Client: The target is Phage-Barnase-EndoU-ColicinE5/D-RelE like nuclease 2 domain-containing protein.

Target sequence: MPTPVIFVAKSKFGKKIRLTKNIWFHKILKSHPELGAREEYVEQVKKTLEDPDYIVSGWFGEYLALRFCEIAPRRPKYLCVVYRELNDEGFIITAFFISNLRKLLRRGVLWRKR

Starting minibinder: SEEEKAFIRKAAKVLIKIMKKYDFDPEKIREQILKIGLTDRKLYEAVRDMWLTKLYAAMYKSDEDDKALAKLALDFLKELLKEQGLWSEDLQ

Computed backbone of the complex, before any changes:
Amino acid sequence: MPTPVIFVAKSKFGKKIRLTKNIWFHKILKSHPELGAREEYVEQVKKTLEDPDYIVSGWFGEYLALRFCEIAPRRPKYLCVVYRELNDEGFIITAFFISNLRKLLRRGVLWRKR
Amino acid sequence: SEEEKAFIRKAAKVLIKIMKKYDFDPEKIREQILKIGLTDRKLYEAVRDMWLTKLYAAMYKSDEDDKALAKLALDFLKELLKEQGLWSEDLQ
């Protein structure tokens, strides 16, 4: 009955962030079908959580992890992974490619890679 | 379930009313959604999550200003509700 877990990633804030098959196939790919075009994209989601370029705060306490993705469709873009932490764990809300980070970075950068 | 569908429609009606009343200003929409949480935690969470998922979908599709993104988020919400058989013009 529990949905199989595709991966568990450790966030920069030390929490275990899981991605289930239900979330990936029925939420993320439904809203953002181009993420299903290559198997490597799920690994890029994990990498974005574990080794982001930036983490930005959202509107209601969620985090946006951002990592430059060379293999994004058509041209290189940032991969944005939106997730929430609760106690010692967390879950992915959604993920998508985005070209322009300016609006997101102006919200305040919680963490950045040097 | 029919109970879940009725609750989803209630949350959508609240969100659409807030979006229109506050002229699609995301910060004002955020403030009003937070106020729901003072009296109804379950409704707050539903409206919050409904708003956020559509706002992020809009950011994926467009690099427009905040008001334009909020309007696009409403379009995405309408499409989802139509897909689920929950849309009617009285929501708007």

Consultant: The structures are computed, so every effect on binding is a prediction rather than a measurement.

Client: What does the first trial, R48P in the binder's third helix, do?

Consultant: It gives a predicted loss against the starting design, our baseline. Arg48 lies against the target's Phe60 and Arg84, despite sharing Arg84's positive charge. The proline variant cannot be placed reliably, perhaps because proline disrupts the helix and lacks arginine's reach.

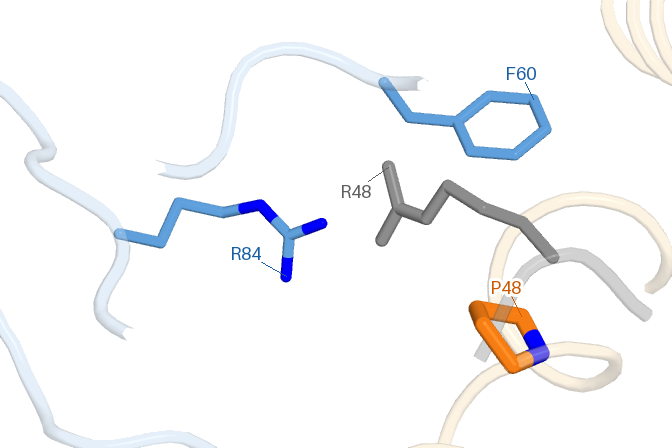
R48P overlaid on the earlier pose near target Phe60 and Arg84, with the old side chain gray, the new orange and target residues blue. Here and below, any dashes link polar atoms that lie close in one sampled model; the discussion ignores those that don't recur across predictions.

Client: What about R30I in the second helix, with E64Q in a loop?

Consultant: The pair is a predicted loss. Ile30 still touches the target's Trp59 and Phe60, but lacks Arg30's hydrogen bond to the Trp59 backbone. Gln64 keeps its backbone bond to target Lys103, so position 30 is the likelier cause, though neither swap is isolated.

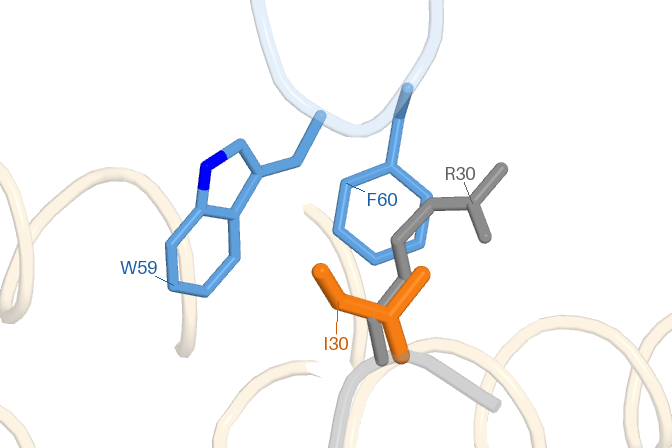
R30I beside target Trp59 and Phe60.

Client: And L34F in the second helix, with Y56L in the third?

Consultant: A loss is predicted. Position 34 contacts target Phe60 either way. Tyr56 nestles among the target's Trp59, Glu62, Leu64, Val82, Thr94 and Phe96, hydrogen bonding to Glu62, while leucine reaches only Val82 and Phe96. Elsewhere, binder Asp66 gains a salt bridge to target Lys103, and binder Asp63 loses its hydrogen bond to target Asn100. Underfilling the tyrosine's site may contribute.

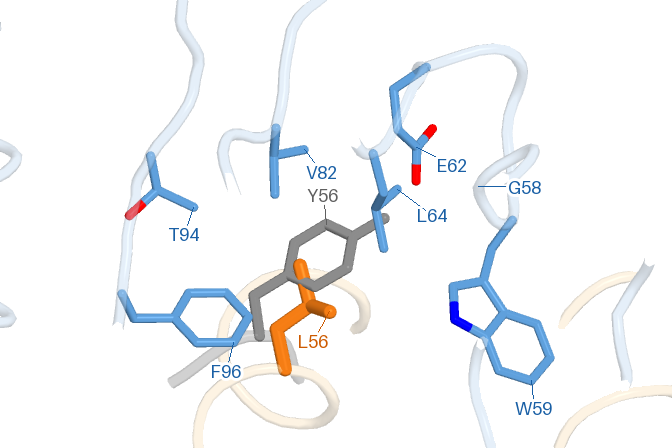
Y56L among target Trp59, Glu62, Leu64, Val82, Thr94 and Phe96.

Client: How does A73E in the fourth helix fare?

Consultant: It brings a large predicted loss. Ala73 has no lasting target contact, and the variant has no dependable pose, so contacts don't explain this.

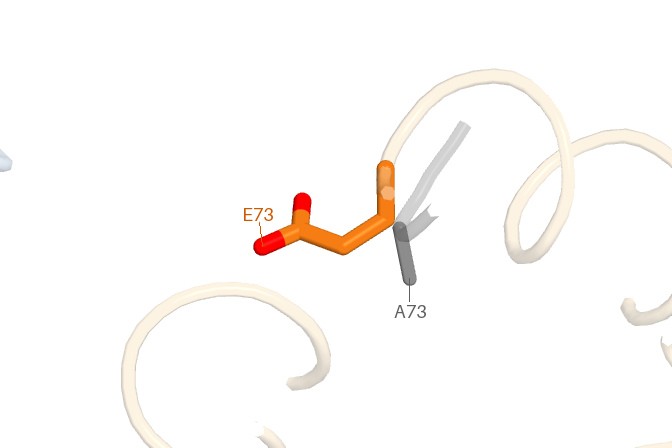
A73E, with no target residue close enough to draw.

Client: Suppose R30L comes with L52F, in the third helix?

Consultant: The predicted loss is large. In the baseline, Arg30 engages target Trp59 and Phe60, while Leu52 rests on target Phe60 and Glu62. The variant's placement is uncertain, and this trial cannot divide the blame.

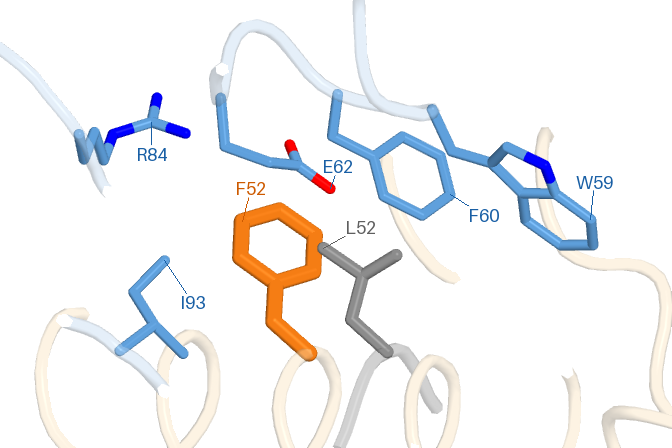
L52F near target Trp59, Phe60, Glu62, Arg84 and Ile93.

Client: And R30L alone?

Consultant: Also a large predicted loss, so the previous result says little about L52F. No reliable pose emerges. Leucine's side chain cannot supply Arg30's hydrogen bond, though that doesn't explain why it fares worse than the isoleucine variant.

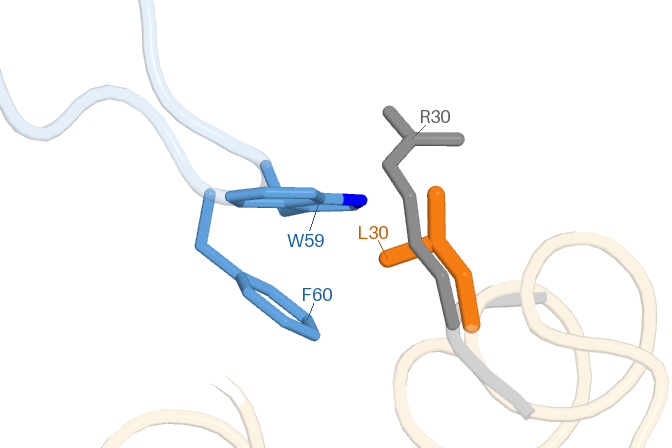
R30L beside target Trp59 and Phe60.

Client: What happens with R48K?

Consultant: It comes out as a predicted loss. Arg48's contacts with target Phe60 and Arg84 give way to an uncertain pose. Lysine preserves charge and suits helices, so this and the proline result suggest that arginine's broad, flat tip matters.

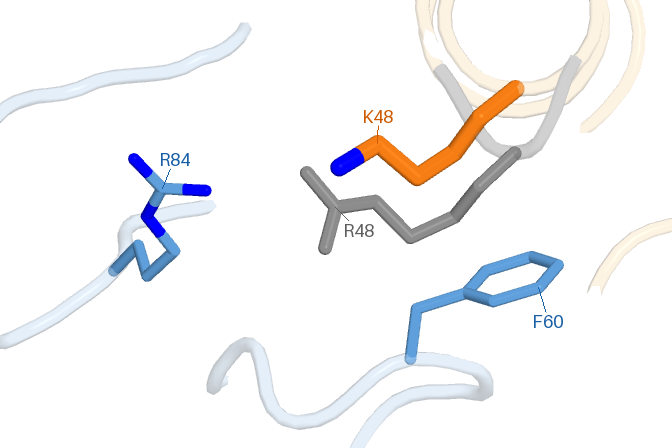
R48K near target Phe60 and Arg84.

Client: How about W51F in the third helix?

Consultant: That is a predicted gain and becomes the baseline. Both rings lean on target Phe60. The smaller one may fit more comfortably, but the contacts show no clear reason.

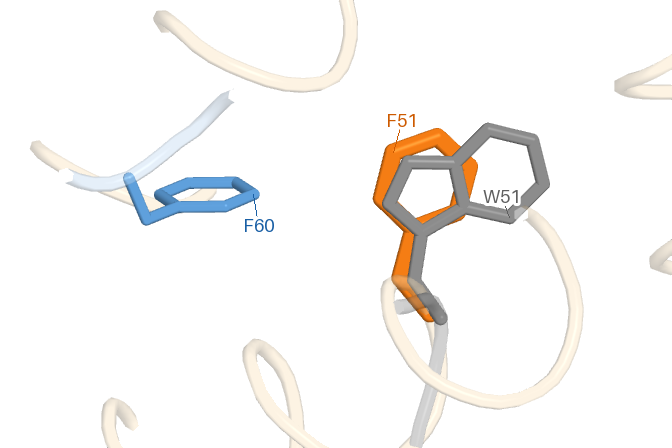
W51F beside target Phe60.

Client: What does Y60G do, at that helix's end?

Consultant: It yields a predicted gain and is carried forward. Tyr60 touches the target's His32 and Phe96 and hydrogen bonds to its Glu34. Glycine only grazes target Phe96 and Phe97, but binder Met59 now settles against Phe96. Removing the ring may let its neighbor fit better.

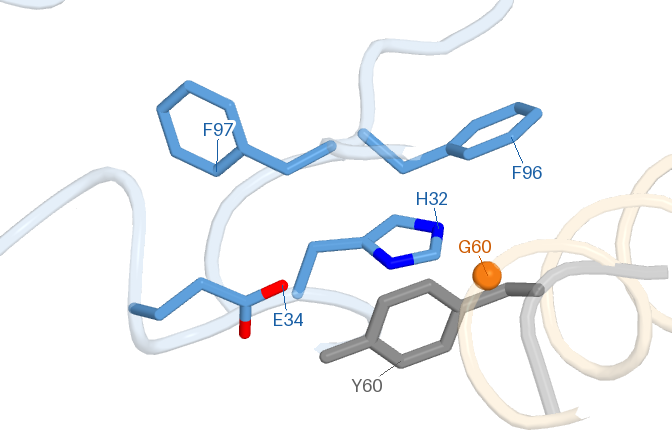
Y60G with target His32, Glu34, Phe96 and Phe97.

Client: And P26V in the second helix?

Consultant: A predicted gain, so it joins the baseline. Both residues contact target Trp59. Valine might cover that ring better or ease proline's backbone constraint, though the contacts don't settle it.

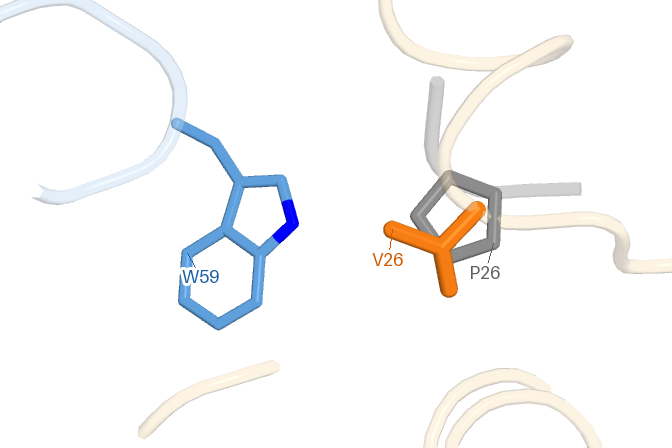
P26V beside target Trp59.

Client: Where does L52W land?

Consultant: At a large predicted loss. Leu52 now fits against target Trp59, Phe60 and Glu62. Tryptophan keeps Phe60 and reaches target Ile93, but gives up Trp59 and Glu62, suggesting it is too bulky to sit where leucine does.

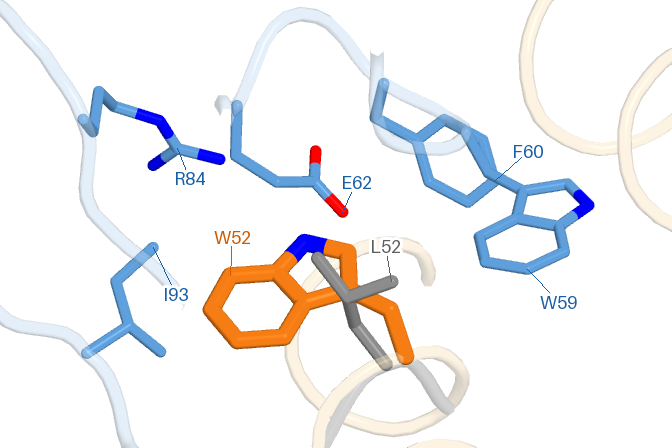
L52W among target Trp59, Phe60, Glu62, Arg84 and Ile93.

Client: What about K42A in the third helix?

Consultant: A large loss is predicted. Neither residue touches the target consistently, so the interface offers no explanation.

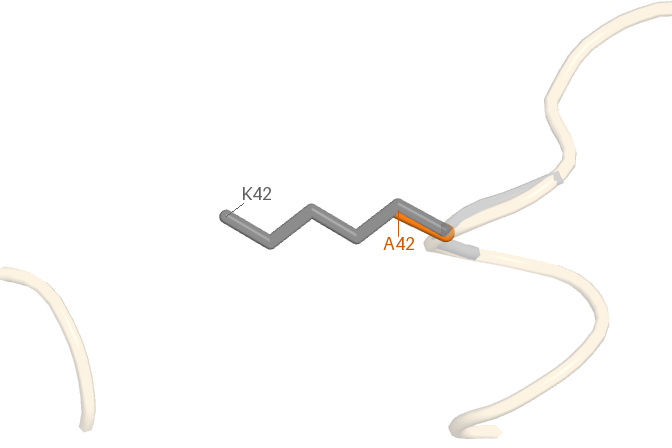
K42A, with the old binder overlaid on the new pose and no target residue near enough to draw.

Client: How does the L52K swap compare with the baseline?

Consultant: It shows a large predicted loss. The binder sits differently, and lysine holds none of leucine's contacts with target Trp59, Phe60 or Glu62. Together with L52W, this points to a preference for a medium-sized nonpolar side chain.

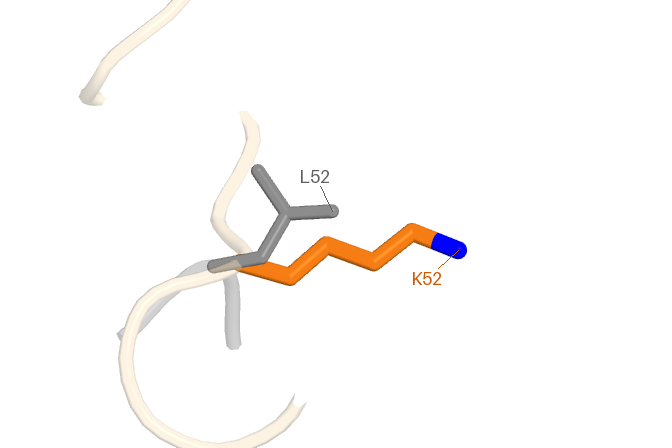
L52K, with the old binder overlaid on the new pose and no target residue in drawing range.

Client: And Y56K together with the loop swap D63S?

Consultant: They produce a large predicted loss. Baseline Tyr56 fills its site by target Glu62 and Phe96, and Asp63 touches target Asn100, whereas the variant has no trustworthy pose. Lysine, like leucine, may be a poor substitute for the ring and hydroxyl, but neither appears alone.

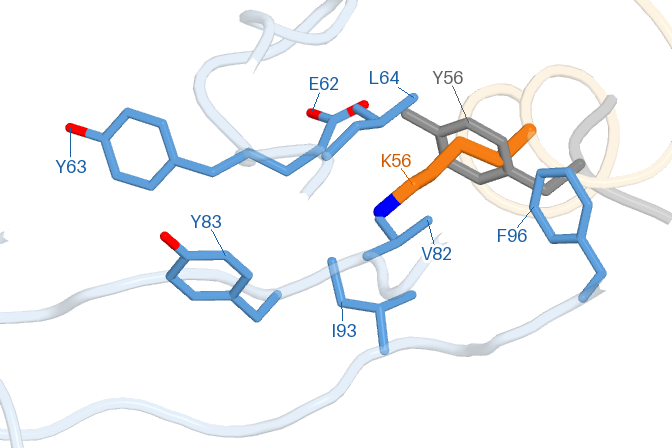
Y56K overlaid on the earlier pose, near target Glu62, Leu64, Val82 and Phe96.

Client: What comes of D49G in the third helix?

Consultant: Predicted binding is essentially unchanged, and the baseline keeps aspartate. Asp49 only brushes target Arg84 here, and glycine makes no stable contact, so there seems little to lose.

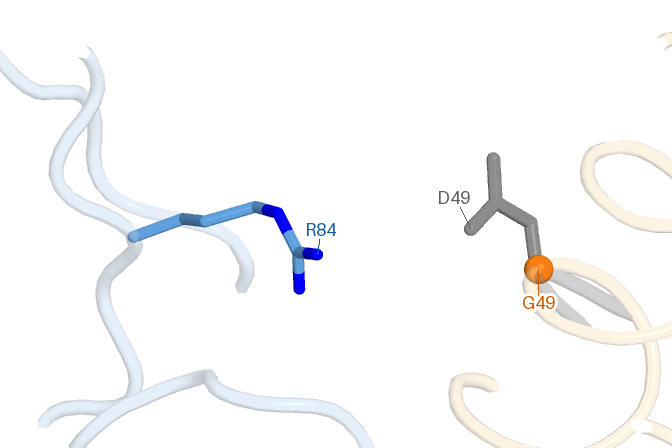
D49G near target Arg84.

Client: What about T53M in the third helix, with L80D in the fourth?

Consultant: Together they give a predicted gain and form the new baseline. Neither old residue steadily contacts the target. Met53's longer side chain reaches target Thr94, while the negative Asp80 forms a salt bridge with target Lys30. Either or both could be responsible.

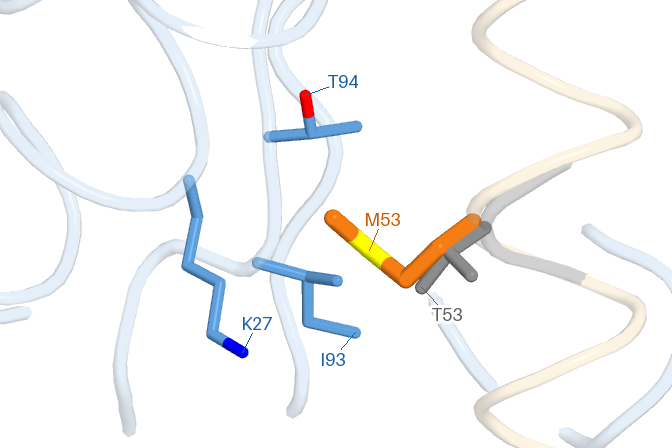
T53M near target Lys27, Ile93 and Thr94.

Client: And R30N?

Consultant: This trial ends in a predicted loss. Asn30 still touches target Trp59 and Phe60, but the hydrogen bond to the Trp59 backbone disappears, and binder Phe51 loses contact with Phe60. Asparagine can donate hydrogen bonds, yet is probably too short here.

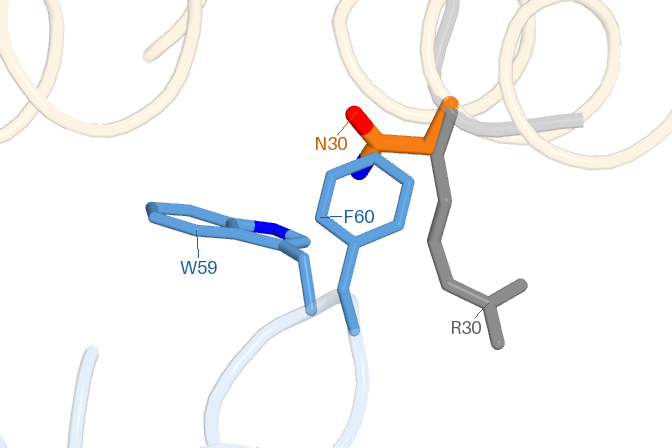
R30N beside target Trp59 and Phe60.

Client: Which design ranks best overall?

Consultant: The one carrying W51F, Y60G, P26V, T53M and L80D, a large predicted gain over the start.

Its sequence: SEEEKAFIRKAAKVLIKIMKKYDFDVEKIREQILKIGLTDRKLYEAVRDMFLMKLYAAMGKSDEDDKALAKLALDFLKEDLKEQGLWSEDLQ

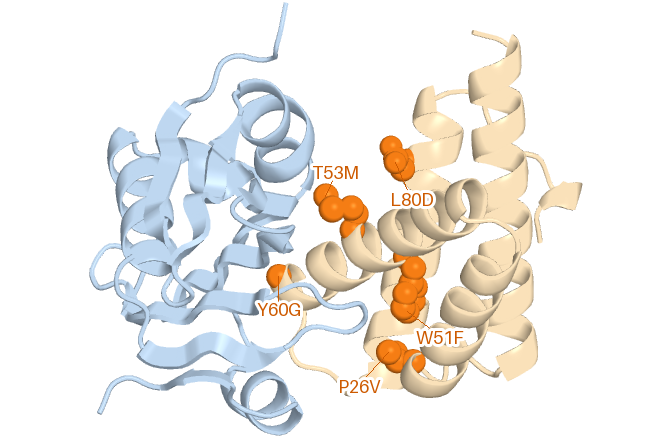
The final complex, with the target pale blue, the binder pale orange and side chains that differ from the start as orange spheres.

Client: So what does this target want from a binder?

Consultant: The predictions favor nonpolar cover for the target's loop residues Trp59 and Phe60. Binder Val26, Leu55 and Met59 meet Trp59, while Ile33, Leu34 and Phe51 meet Phe60, and Leu52 spans both. They also favor arginine at binder position 30 to reach the Trp59 backbone, arginine at 48 against Phe60, and probably tyrosine at 56 to lie on the target's strands and bond to Glu62.

Around that core, the best model has glycine at binder position 60, methionine at 53, and acidic residues facing the target's positive charges. Binder Glu27, Asp49, Asp66 and Asp80 pair with target Arg107, Arg84, Lys103 and Lys30, respectively.

The predictions disfavor replacing binder Arg30 or Arg48, putting tryptophan or lysine at 52, and probably removing the ring at 56. They also argue against K42A and A73E, so a position without target contacts is not automatically free to change.